User: A loop histidine, flanked by my nanobody's aromatic side chains, marks the site on the target, a cupin domain-containing protein from Bacillaceae.

Target: MTIKKAEESQTFNDARFTKNILFKEEGTTAFILNFLPGQTLPPHPHPGAHVYLFVMEGSGICTIDNEKHDISAKDVIHCEDKQILSVENNGHAPLSIYVVLAKKS

Starting nanobody: QVQLQESGGGLVQAGGSLRLSCAGSGRLSDFNAVAWFRQAPGKEREFVSSIKWSLGTTVYRDSVKGRFTIARDNAANAVYLQMNSLKPEDTAVYYCAASSGFDRYDYWGQGTQVTVSS

In silico complex, binder last:
Amino acid sequence: MTIKKAEESQTFNDARFTKNILFKEEGTTAFILNFLPGQTLPPHPHPGAHVYLFVMEGSGICTIDNEKHDISAKDVIHCEDKQILSVENNGHAPLSIYVVLAKKS
Amino acid sequence: QVQLQESGGGLVQAGGSLRLSCAGSGRLSDFNAVAWFRQAPGKEREFVSSIKWSLGTTVYRDSVKGRFTIARDNAANAVYLQMNSLKPEDTAVYYCAASSGFDRYDYWGQGTQVTVSS
């Protein structure tokens, strides 16, 4: 059993978003993405993996296959492996998202 | 409704220090977080630092990390921003803000001017 304080992985860089890995297991990676206002995660798919996102703090826009969705704290999002995902912090406060990549069996 | 009041701004030479204070008309401990934002002339307001009341966890943007320290004082019902090694680019109006939830800051002070001369 391993316990981590998620807030200790909320670190922010002025130039770009950060990615802090919490757990890496065979077939599964869990990490936190952190965005200052204006920062983005570029559009991309995750071949062979389900993507689960939990918005820890903040708000922003999550785009899946060109459809924009407002997201905010406590939203839970699932993105299928072939869908194109991007994230933007269009707010005034920091945005932190917990992400699990789960390899499809 | 809680009102926030900043104080401690002023004019300082580069390399100097200032301490900003944020006081609330109600208990600041009722908020999830208290933060400092700043806005320079002609620029958008930007996040500087925050503190969570539960664990006292602090967050800083990289450009102020190591120079600024945010702290809370429950007995004084206040939050402080100690600003050391000040640079001209730190010149801005500094705002205290508070959030009762996890997604946005809804409570704002009127701001205090900080001017750093070279």

How do they meet?

Advisor: All structures and outcomes here are computed, not measured. With each chain numbered sequentially, the target's His92 lies against binder Phe37, Tyr105 and Trp108. The binder's CDR2 loop faces the target's acidic Glu7 and Glu57, and CDR3 runs past target Gly58.

User: In CDR2, Val59 rests against target Phe12. Is Val59Gln bad news for binding?

Advisor: No, it is predicted to be good news, and it is kept. Glutamine still touches Phe12 and adds a hydrogen bond to the backbone of target Glu7, probably thanks to its longer, polar side chain.

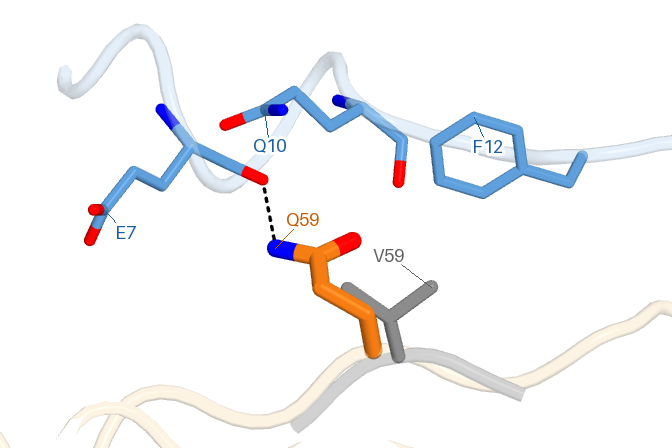
Val59Gln, with the old side chain gray, the new one orange, and target Glu7, Gln10 and Phe12 blue. Throughout, dashed lines are the polar contacts of just the one model drawn; some don't hold up in repeat predictions, and the text doesn't count them.

User: In CDR3, Phe102 touches target Lys74 and shares a backbone hydrogen bond with Gly58. Any benefit from Phe102Glu?

Advisor: None. It is a large predicted liability, and no reliable pose emerges. Even with a lysine nearby, a carboxylate seems a poor substitute for the ring's packing surface.

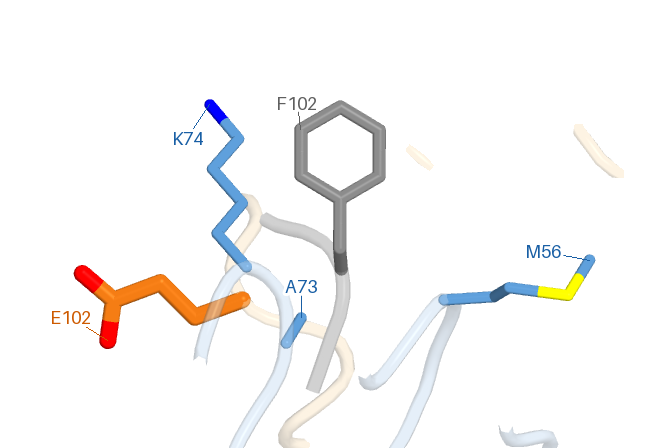
Phe102Glu beside target Met56, Ala73 and Lys74.

User: Gln59 contacts target Glu7 and Phe12. Would Gln59Trp be preferred over the best design so far?

Advisor: No, glutamine is predicted to bind far better. The variant's placement is uncertain, but tryptophan may be too bulky here.

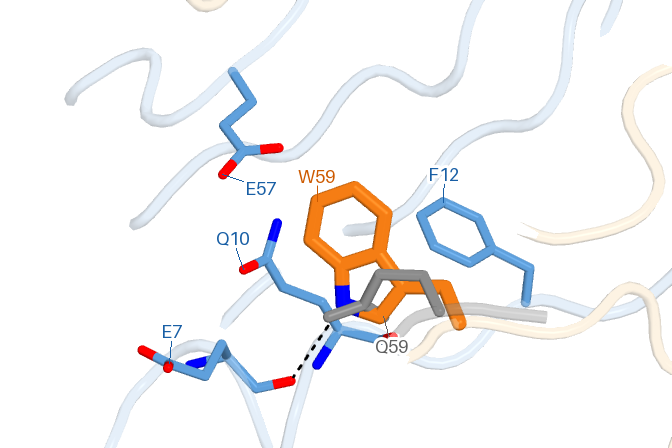
Gln59Trp among target Glu7, Gln10, Phe12 and Glu57.

User: Lys52 in CDR2 forms a salt bridge with target Glu57. Is Lys52Pro bad news?

Advisor: Yes, predicted binding falls sharply, with no dependable pose. Proline removes the positive charge and may also distort the backbone.

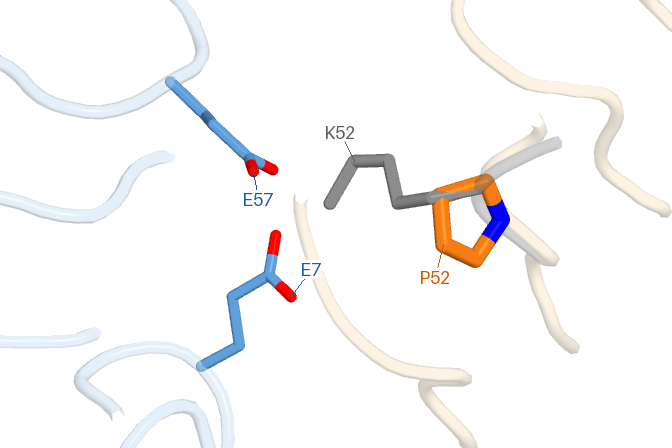
Lys52Pro, laid onto the earlier design's pose, with target Glu7 and Glu57.

User: Any benefit from Lys52Tyr at that same salt bridge?

Advisor: None, the computed loss is large. The new contacts are unclear, though a neutral ring presumably cannot replace the charge pairing with Glu57.

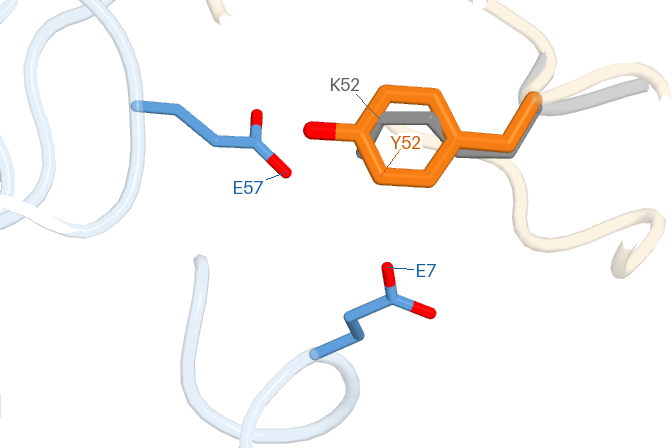
Lys52Tyr, overlaid on the earlier pose, with target Glu7 and Glu57.

User: Tyr105 in CDR3 lies against target His92 and Ala93, and its backbone hydrogen-bonds to His92. Would Tyr105Leu be preferred?

Advisor: No, tyrosine is expected to bind far better. The variant cannot be placed reliably. Leucine could offer the same backbone bond, so the loss probably comes from the missing aromatic side chain.

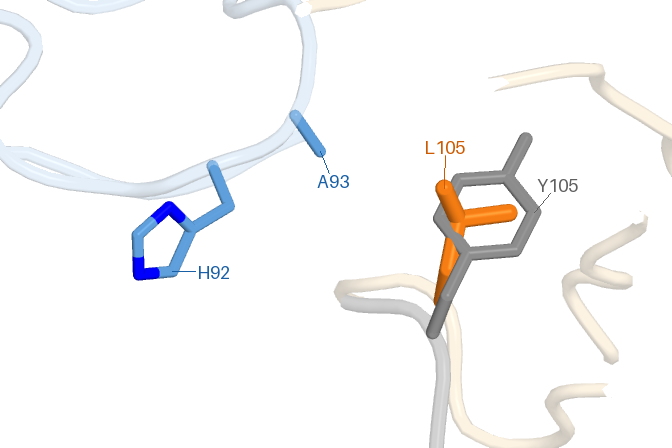
Tyr105Leu beside target His92 and Ala93.

User: Back at Phe102, next to target Gly58 and Lys74, is Phe102Ile bad news?

Advisor: Yes, predicted binding weakens. Isoleucine keeps both contacts and also touches target Ala73, so no lost contact explains it. A flat ring may simply fit better than a branched chain.

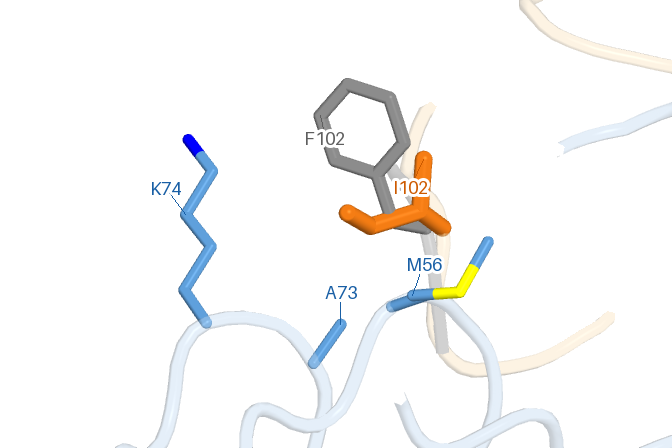
Phe102Ile with target Met56, Ala73 and Lys74.

User: Any benefit from Phe102Lys, replacing the ring that rests on target Lys74?

Advisor: None. Modelled binding is far worse, and the pose is uncertain. Repulsion from Lys74 may contribute, but since glutamate also fares badly, losing hydrophobic packing is a likely shared cause.

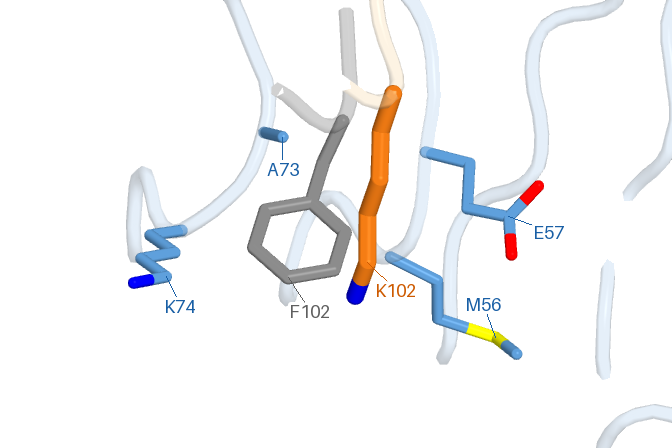
Phe102Lys among target Met56, Glu57, Ala73 and Lys74.

User: Leu55 in CDR2 only grazes target Glu7. Would Leu55Arg be preferred?

Advisor: Yes, it is predicted to bind far better, and it joins Gln59 in the best design so far. Arginine only brushes target Lys5 and Glu7, while binder Lys52 gains contact with Glu7 and Tyr105 loses its packing against target His92. These shifts hardly explain so large a gain, though longer-range attraction to the acidic patch might.

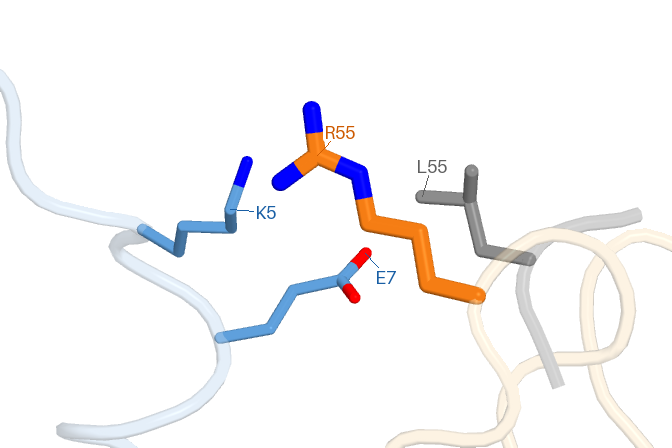
Leu55Arg near target Lys5 and Glu7.

User: Gln59 now touches target Gln10 and Phe12 and hydrogen-bonds to Glu7's backbone. Is Gln59Glu bad news?

Advisor: Yes, the predicted loss is large, and no trustworthy pose remains. Glutamate has a similar shape but lacks the amide's hydrogen bond donor, and its charge probably suits this acidic patch poorly.

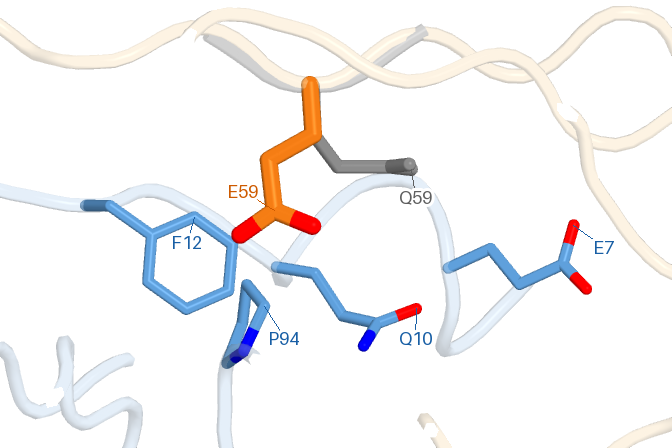
Gln59Glu, laid onto the earlier pose, with target Glu7, Gln10, Phe12 and Pro94.

User: Phe102 still meets target Gly58 and Lys74. Any benefit from Phe102Tyr?

Advisor: No predicted benefit and no harm, so phenylalanine stays. Tyrosine makes the same contacts, suggesting that the ring matters and the hydroxyl adds little.

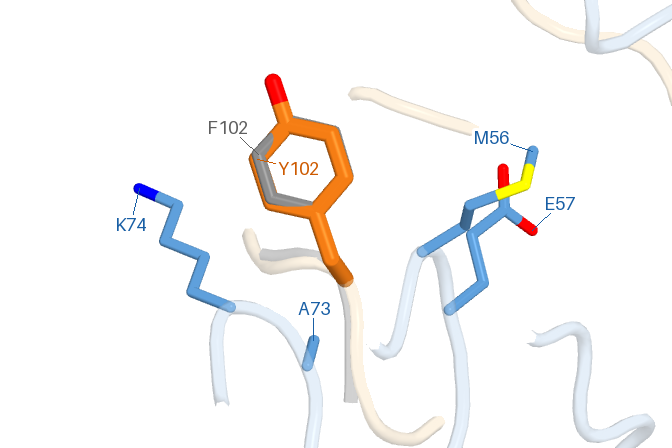
Phe102Tyr beside target Met56, Glu57, Ala73 and Lys74.

User: Lys52 now touches target Glu7 as well as pairing with Glu57. Would Lys52Ile be preferred?

Advisor: No, the best design so far is predicted to bind far better. This trial gives no reliable pose, but a purely hydrophobic side chain cannot form the salt bridge, which likely contributes.

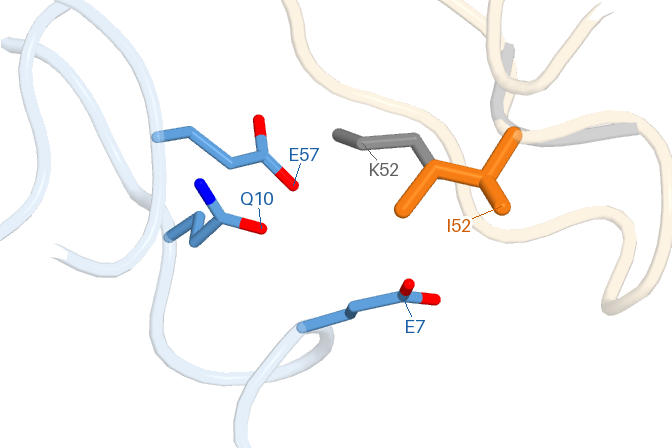
Lys52Ile, overlaid on the earlier pose, with target Glu7, Gln10 and Glu57.

User: Lys52Arg keeps a positive charge beside those glutamates. Is it bad news?

Advisor: Yes, computed binding is far worse. The bridge to target Glu57 survives, and binder Arg55 gains one with Glu7, while Gln59 trades its hydrogen bond to Glu7's backbone for one to target Gln10. Charge alone seems insufficient, and arginine's broader tip may disturb its neighbors.

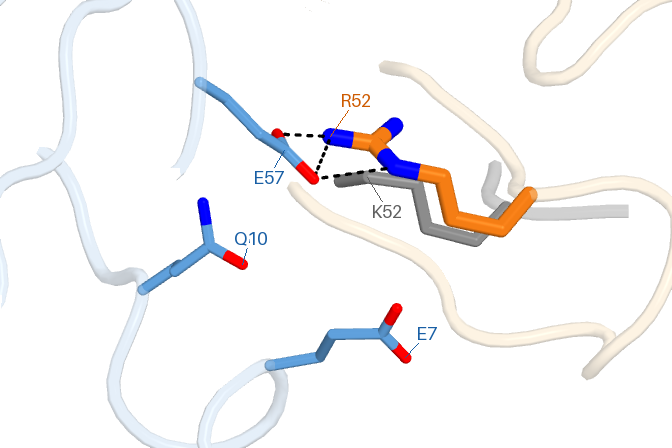
Lys52Arg among target Glu7, Gln10 and Glu57.

User: Arg55 only skims target Lys5 and Glu7. Any benefit from Arg55Gln?

Advisor: None, it is a large predicted liability. Glutamine makes no lasting contact with the target. Binder Lys52 also loses its packing against target Glu7, and Gln59 and Asp62 lose hydrogen bonds to the target backbone at Glu7 and Asp14, respectively. With leucine and glutamine both trailing arginine, positive charge here probably helps seat the loop.

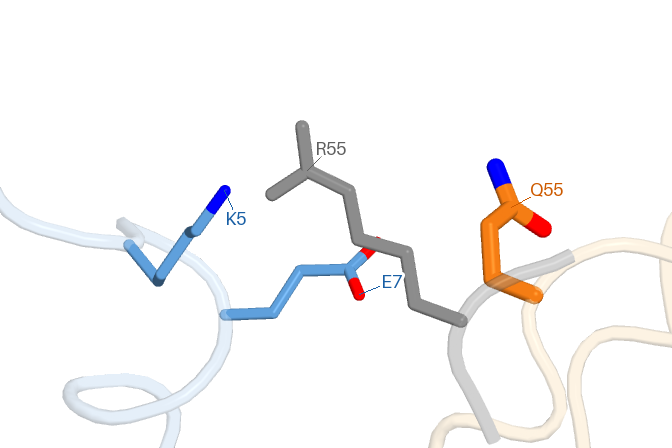
Arg55Gln near target Lys5 and Glu7.

User: Would Phe102Val be preferred where the ring lies against target Lys74?

Advisor: No, phenylalanine is expected to bind better. Valine keeps the backbone bond to target Gly58 but touches Ala73 instead of Lys74. It is probably too small to cover the same surface.

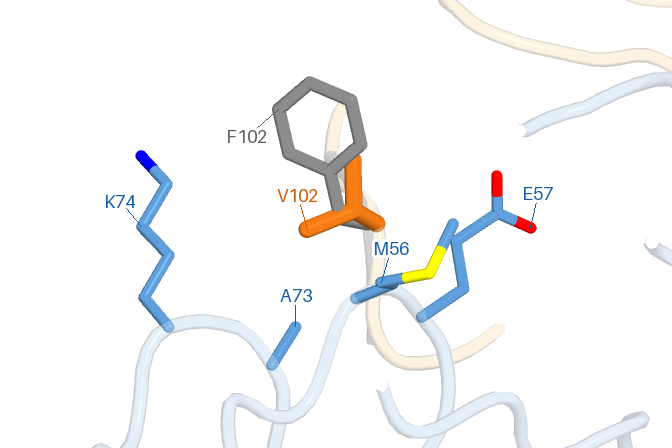
Phe102Val with target Met56, Glu57, Ala73 and Lys74.

User: Thr57 in CDR2 hydrogen-bonds to target Glu7 and touches both it and Glu8. Is Thr57Phe bad news?

Advisor: No, predicted binding improves, and the replacement is kept. The hydrogen bond goes, but the ring spreads across target Lys5, Glu7 and Glu8. Binder Arg55 gains packing and a salt bridge with Glu7, as Lys52 loses touch with that residue. The wider packing and added charge pair plausibly outweigh the losses.

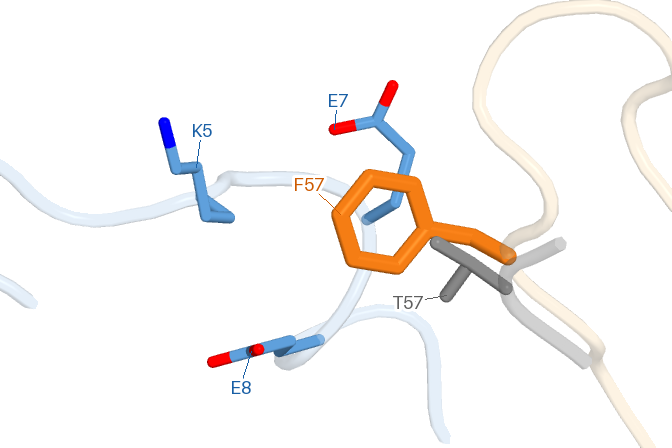
Thr57Phe beside target Lys5, Glu7 and Glu8.

User: Which design is best overall?

Advisor: The one carrying Leu55Arg, Thr57Phe and Val59Gln, which is predicted to bind far better than the start and has a confidently modelled interface.

Final sequence: QVQLQESGGGLVQAGGSLRLSCAGSGRLSDFNAVAWFRQAPGKEREFVSSIKWSRGFTQYRDSVKGRFTIARDNAANAVYLQMNSLKPEDTAVYYCAASSGFDRYDYWGQGTQVTVSS

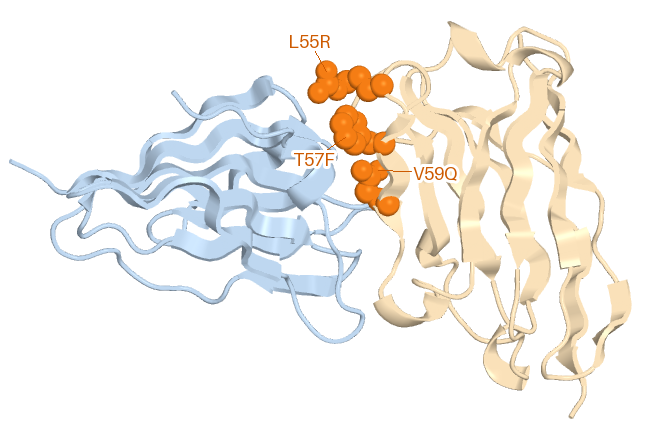
The whole final complex, with the target pale blue, the binder pale orange, and side chains that differ from the start as orange spheres.

User: What does this target want from a binder?

Advisor: In CDR2, the predictions favor lysine specifically at 52 for target Glu57, and arginine at 55 for Glu7. They also favor phenylalanine at 57 across target Lys5, Glu7 and Glu8, and neutral, polar glutamine at 59 beside Gln10 and Phe12.

In CDR3, they favor phenylalanine or tyrosine at 102 against target Lys74 and tyrosine at 105 against Ala93, with backbone hydrogen bonds to Gly58 and His92.

The framework, though never varied here, supplies the rest. Binder Phe37 and Trp108 meet target His92, Phe47 meets Leu36 and Pro94, and Arg61, Asp62 and Ser63 make polar contacts along the target's Phe12 to Asp14 loop.

The predictions argue against replacing Lys52, even with arginine, or giving up the charge at 55. They also disfavor tryptophan or glutamate at 59, leucine at 105, and branched aliphatic or, above all, charged side chains at 102.